# Mutating a nanobody against a STAS domain protein

The target is a STAS domain-containing protein from Betaproteobacteria.

Target sequence: MHINAQQENGICRLQMEGELTIYHSLEIRDGLMGHLAANAEIELDLSGVTEMDTAGFQLLLAAKREGTRLGKAVRFVSHSQAALEVIDLYDMAAQFGDPLLLSARQ

Starting nanobody, numbered sequentially rather than by an antibody scheme: QVQLQESGGGLVQPGGSLRLSCAASGSISSNSLIGWYRQAPGKQREPVAISNGPDRAKYAEPVKGRFTISRDNAQNKVYLQMNSLKPEDTAVYYCWLLDLDFFEDSWGQGTQVTVSS

Every structure here is a computed model, and every binding outcome is a prediction rather than a measurement.

## 1. N52→M

Does N52→M in CDR2 give the binder better affinity than the starting design, our first incumbent?

Result: No, predicted affinity is far poorer. Binder N52 lies against target I22 and A55 and hydrogen-bonds to T54 and Q58. Methionine is longer and lacks the amide that makes those bonds, which may be why the mutant has no reliable pose.

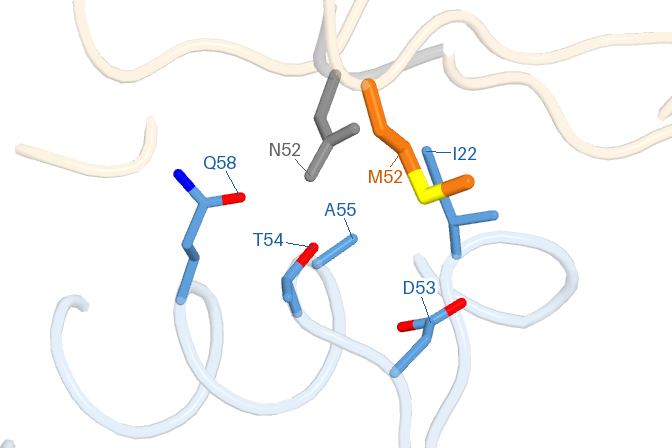
N52→M overlaid on the earlier pose near target I22, T54 and Q58, with the old side chain gray, the new one orange and target residues blue. Dashes in these pictures mark polar contacts in a single prediction; only those that persist from model to model count as bonds in the text.

## 2. L98→Y and F103→Y

Where does the CDR3 mutant with L98→Y and F103→Y land relative to the incumbent?

Result: Far below it in predicted binding. Binder L98 rests on target R29, while F103 nestles among the target's helical residues R29, L32, M33, A62, A63 and E66. The mutant cannot be placed with confidence. Extra bulk at 98 or a hydroxyl in the largely nonpolar site around 103 could be responsible.

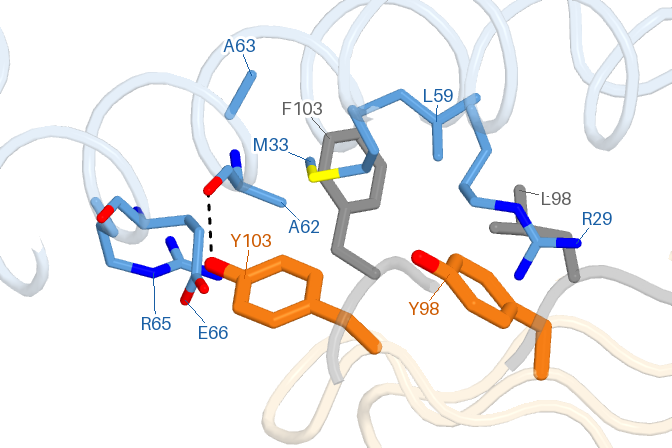
L98→Y and F103→Y, with target residues including R29, M33, A62 and E66.

## 3. K58→P and D101→A

Do K58→P in CDR2 and D101→A in CDR3 damage binding?

Result: They do; predicted binding suffers badly. In the incumbent, K58 touches target I22 and forms a salt bridge with E51, while D101 pairs with target R65. The mutant loses both charges and finds no convincing pose. Proline may also strain the backbone, but these effects cannot be separated.

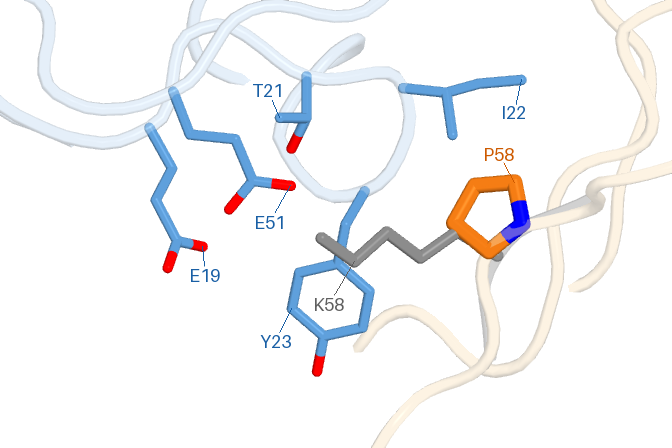
K58→P overlaid on the earlier pose near target I22, Y23 and E51.

## 4. L98→R

Does L98→R give better affinity than the incumbent has?

Result: No, computed affinity is far poorer. The binder's leucine lies against target R29, whose long side chain offers nonpolar surface as well as charge. An arginine here probably crowds and repels it, and no dependable complex emerges.

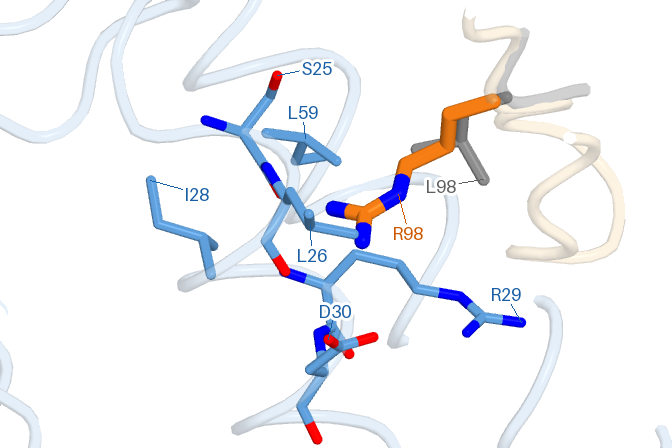
L98→R overlaid on the earlier pose near target S25, R29 and L59.

## 5. L98→E

Where does L98→E, with the opposite charge, land relative to the incumbent?

Result: Far below it in the prediction. Glutamate could in principle pair with target R29, yet the mutant has no trustworthy pose. Since both charges fare badly, binder position 98 seems to need a nonpolar side chain, perhaps because a charged group would have to shed water there.

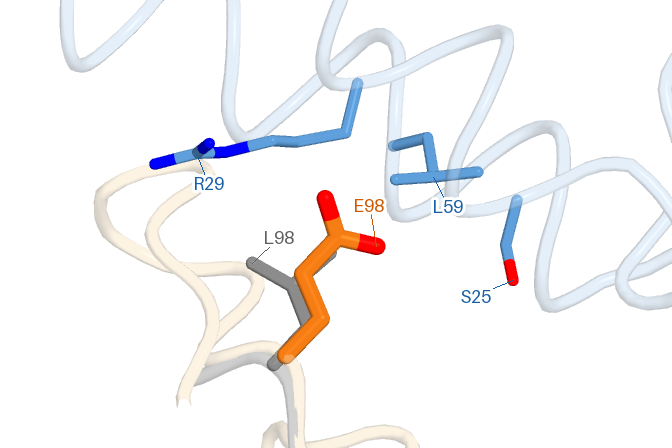
L98→E overlaid on the earlier pose beside target S25, R29 and L59.

## 6. R56→K

Does R56→K in CDR2 harm binding?

Result: It doesn't; predicted binding is stable. Neither side chain keeps up a contact with the target, and the positive charge is conserved. With nothing gained, the incumbent stays.

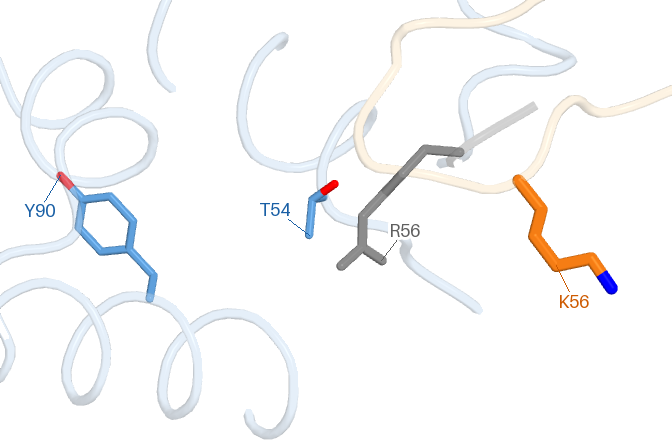
R56→K, shown with target T54 and Y90.

## 7. R56→P

Does R56→P improve on the incumbent's affinity?

Result: No, modelled affinity is about equal, and the mutation is not kept. Proline, like arginine, has no lasting partner on the target. The salt bridge from binder K58 to target E51 disappears, suggesting that it contributes little.

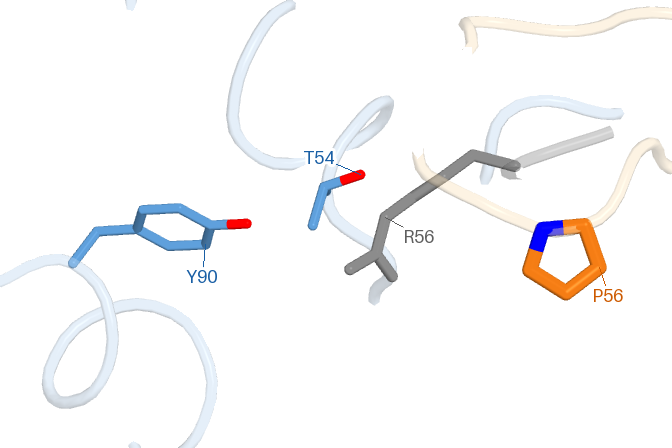
R56→P, shown with target T54 and Y90.

## 8. S32→Y

Where does the CDR1 mutant S32→Y stand against the incumbent?

Result: On par in predicted binding, so serine stays. Neither residue engages the target consistently. A larger side chain presumably adds little unless it reaches a surface to lie against.

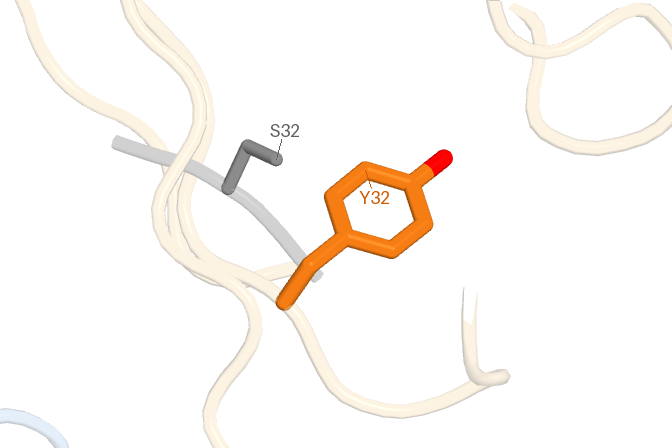
S32→Y, with no target residue near enough to draw.

## 9. F102→Y

Does F102→Y in CDR3 weaken binding?

Result: It doesn't; computed binding holds steady, and the incumbent remains. Both rings only graze target E66, so the added hydroxyl appears to be tolerated at the edge of the interface without finding useful work.

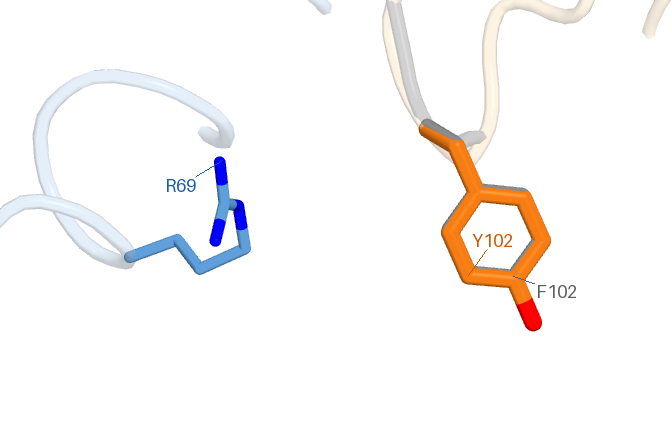
F102→Y, shown with target R69.

## 10. K58→N

Does K58→N give better affinity than the incumbent has?

Result: No, predicted affinity is poorer. Asparagine loses the bridge to target E51 but keeps contact with I22, meets D53, and hydrogen-bonds to T54 and the backbone of A55.

Elsewhere, binder L33, Y37 and P47 gain contacts with target Q58, S25 and I22, respectively. Meanwhile binder N31 loses its hydrogen bond to target Q58, and binder I50 and N52 part from target Y23 and I22. The rearrangement may cost more than it returns: new hydrogen bonds do not guarantee a better design.

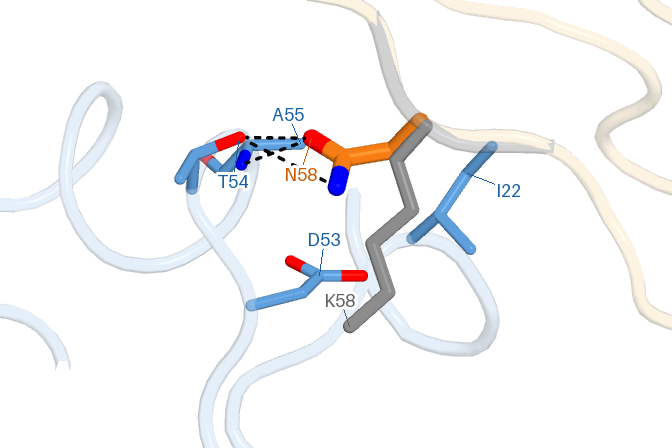
K58→N near target I22, D53, T54 and A55, with the old binder overlaid on the new pose.

## 11. N52→F

Where does the N52→F mutant land relative to the incumbent?

Result: Far below it in modelled binding. Phenylalanine cannot reproduce the amide's hydrogen bonds to target T54 and Q58, and the binder's placement becomes uncertain. Together with the methionine mutant, this suggests that the position suits a small polar residue.

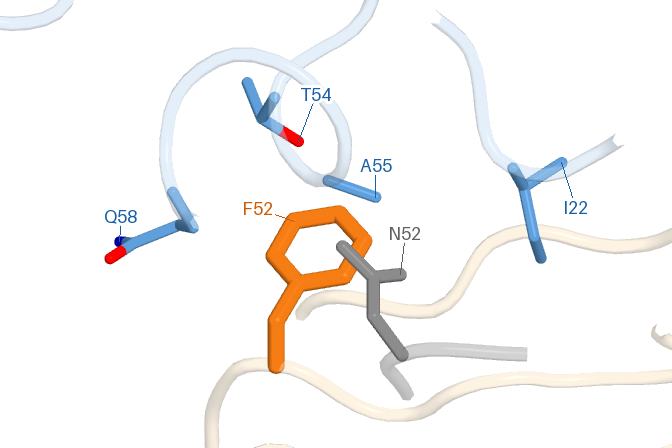
N52→F beside target I22, T54, A55 and Q58.

## 12. A57→P and Y59→R

Do the CDR2 mutations A57→P and Y59→R damage binding?

Result: They don't; predicted binding improves, and this mutant becomes the incumbent. The contacts do not explain the gain. Binder position 57 has no steady partner before or after, R59 gives up the tyrosine's faint touch on target Y23, and binder I50 also leaves Y23. Proline might stiffen CDR2, but neither mutation is tested alone.

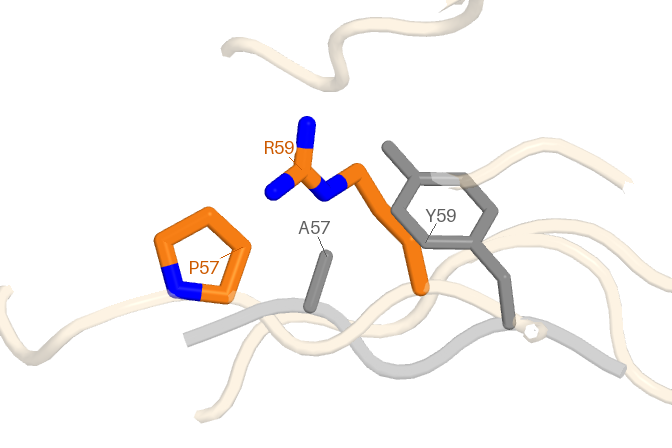
A57→P and Y59→R, with no target residue near enough to draw.

## 13. D55→M

Does D55→M in CDR2 give better affinity than the new incumbent has?

Result: No, expected affinity is far poorer. Aspartate only brushes target T54, and methionine makes no persistent contact. Binder K58 also loses its packing against target I22, as does binder F103 against target E66. So light an original contact hardly explains the drop; aspartate may help shape the loop.

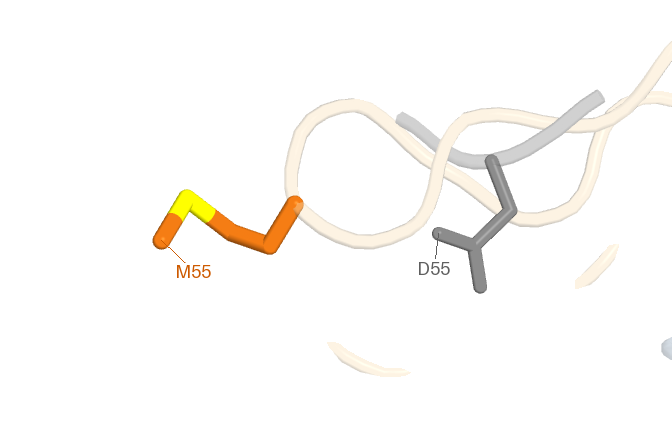
D55→M, with the old binder overlaid on the new pose and no target residue near enough to draw.

## 14. L100→V and D101→G

Where does the CDR3 mutant with L100→V and D101→G land relative to the incumbent?

Result: Below it in predicted binding. Leucine spans target Q58, L59 and A62, whereas the shorter valine reaches only Q58. Glycine cannot keep the salt bridge to target R65. Binder N52 also loses its contact with target A55 and its hydrogen bond to Q58. Either shortened side chain could account for the decline.

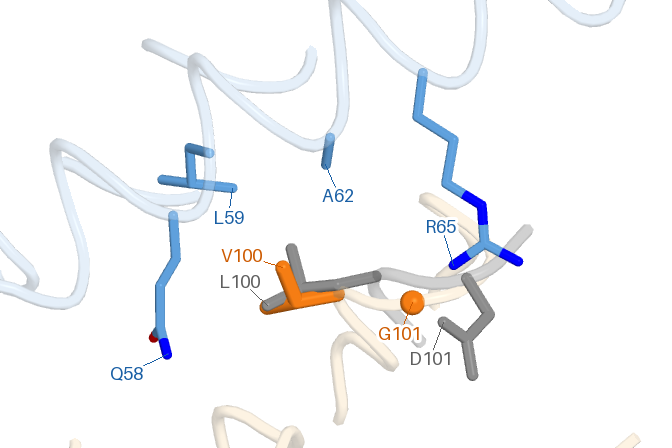
L100→V and D101→G beside target Q58, L59, A62 and R65.

## 15. I50→V and F103→Q

Do I50→V in CDR2 and F103→Q in CDR3 harm binding?

Result: They do; modelled binding suffers severely. Valine preserves the contact with target I22. Glutamine, however, only skims target R29, M33, A62 and E66, and the backbone hydrogen bond to R29 is gone. The binder shifts, and its W96 comes away from target S25 and L26. Losing the ring looks the likelier cause, though the pair does not isolate it.

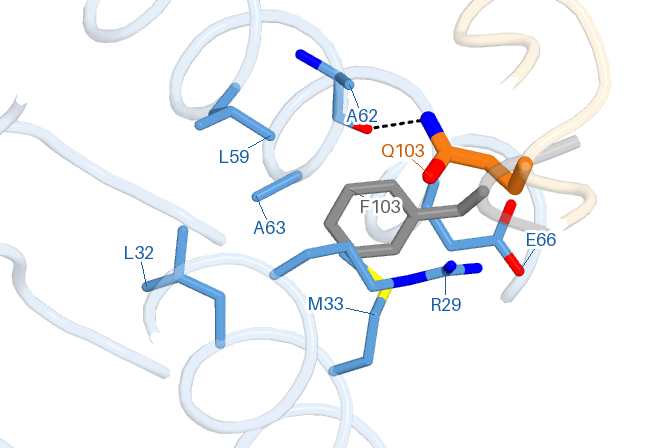
F103→Q among target residues including R29, M33, A62 and E66.

## 16. K58→V and L100→I

Do K58→V and L100→I improve on the incumbent's affinity?

Result: No, predicted affinity is far poorer. In the incumbent, K58 meets target I22 and L100 covers target Q58, L59 and A62; the mutant has no credible pose. Both new side chains branch next to the backbone, which may spoil the fit at either site.

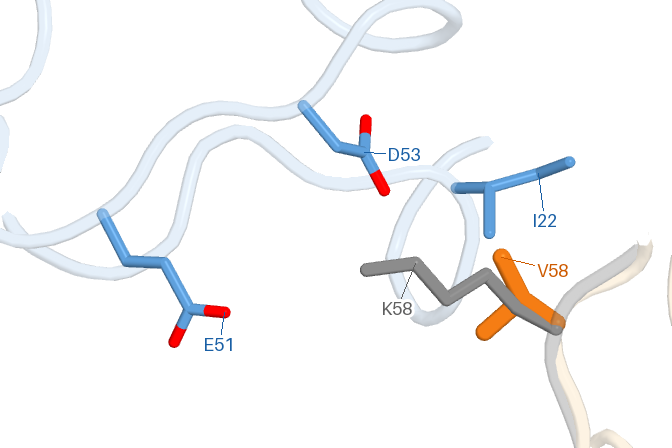
K58→V overlaid on the earlier pose near target I22, E51 and D53.

## 17. L33→F

Where does the CDR1 mutant L33→F stand against the incumbent?

Result: Above it in predicted binding, so it takes over. Leucine reaches only target L59, while phenylalanine also lies against S25, A55 and Q58. Binder N52 gains a backbone hydrogen bond to target Q58 as well. The broad ring probably fills space between the target's helices that leucine leaves open, while keeping the site nonpolar.

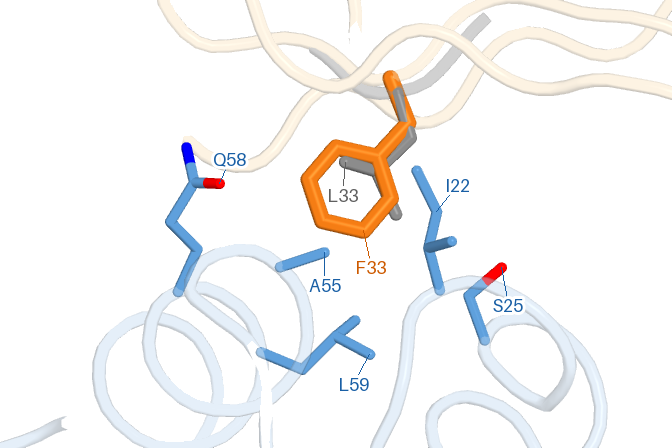
L33→F among target I22, S25, A55, Q58 and L59.

## 18. K58→Y and F102→T

Do K58→Y and F102→T damage binding?

Result: They don't; computed binding improves, and both mutations are carried forward. By now binder K58 only grazes target I22, whereas tyrosine settles against both I22 and Y23 in the target's loop. Threonine at 102 brushes target E66 just as phenylalanine does, and binder N52 loses its hydrogen bond to target T54.

A ring plausibly suits this nonpolar and aromatic patch better than lysine or asparagine does. Still, the gain belongs to the pair of mutations.

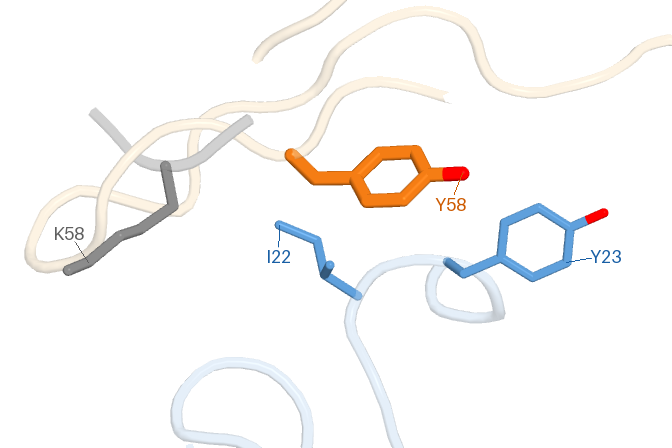
K58→Y beside target I22 and Y23, with the old binder overlaid on the new pose.

## 19. F33→L and F103→Y

Do F33→L and F103→Y give better affinity than the incumbent has?

Result: No, predicted affinity is far poorer. Leucine at 33 again reaches only target L59. Tyrosine at 103 keeps much of the old packing and hydrogen-bonds to the backbone of target L59, but loses L32 and L36.

Binder N52 regains its bond to target T54 while giving up I22, A55 and the backbone bond to Q58, and binder L100 regains target L59. Undoing the helpful mutation at 33 probably explains part of the loss, and the hydroxyl at 103 may add to it.

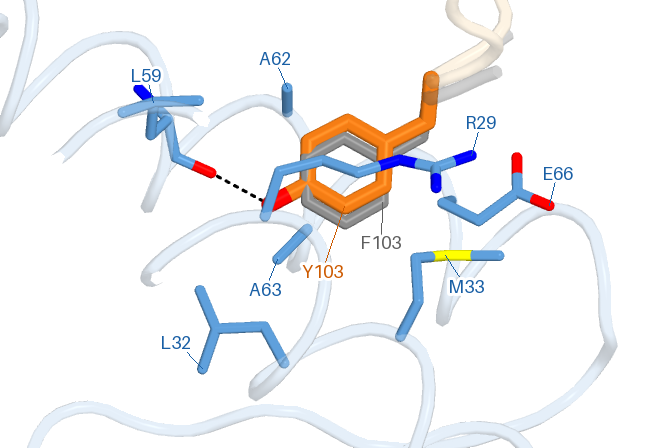
F103→Y among target residues including R29, L32, M33 and L59.

## The final design

The best design is mutant 18, which carries L33→F, A57→P, K58→Y, Y59→R and F102→T. Its predicted binding is far better than the starting design's, and its interface is modelled with confidence.

Final sequence: QVQLQESGGGLVQPGGSLRLSCAASGSISSNSFIGWYRQAPGKQREPVAISNGPDRPYRAEPVKGRFTISRDNAQNKVYLQMNSLKPEDTAVYYCWLLDLDTFEDSWGQGTQVTVSS

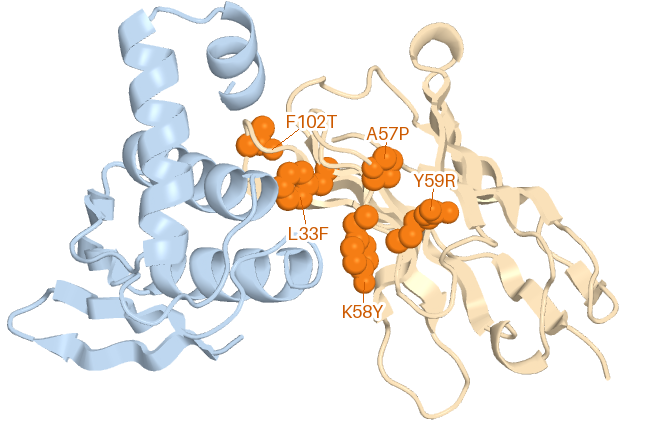
The whole final complex, with the target pale blue, the binder pale orange and the side chains that differ from the start as orange spheres.

## What this target wants from a binder

The predictions favor aromatic rings where they can lie against the target. Binder F103 sits among target R29, L32, M33, L36, A62, A63 and E66, and binder F33 spans target S25, A55, Q58 and L59. Binder Y58 joins P47 and I50 over the target's I22 and Y23 loop. Of the three rings, only F33 has its benefit isolated by a single mutation.

Around them, the models favor a small polar residue at binder position 52, able to hydrogen-bond to target Q58, and aspartate at 55 beside target T54. They also favor leucine at 98 and, on the evidence of paired mutations, leucine at 100 and aspartate at 101 facing target R65. Binder Y37, W96 and W107 cover target L26, and binder D105 pairs with target R29 despite lying near the like-charged D30, though no mutant tests these positions.

The predictions argue against large nonpolar residues at binder position 52, methionine at 55, asparagine at 58 and either charge at 98. Every mutant that replaces F103 also fares far worse, although each carries a second mutation. Binder positions 32, 56 and 102 tolerate the substitutions tried, but changing them alone brings no predicted gain.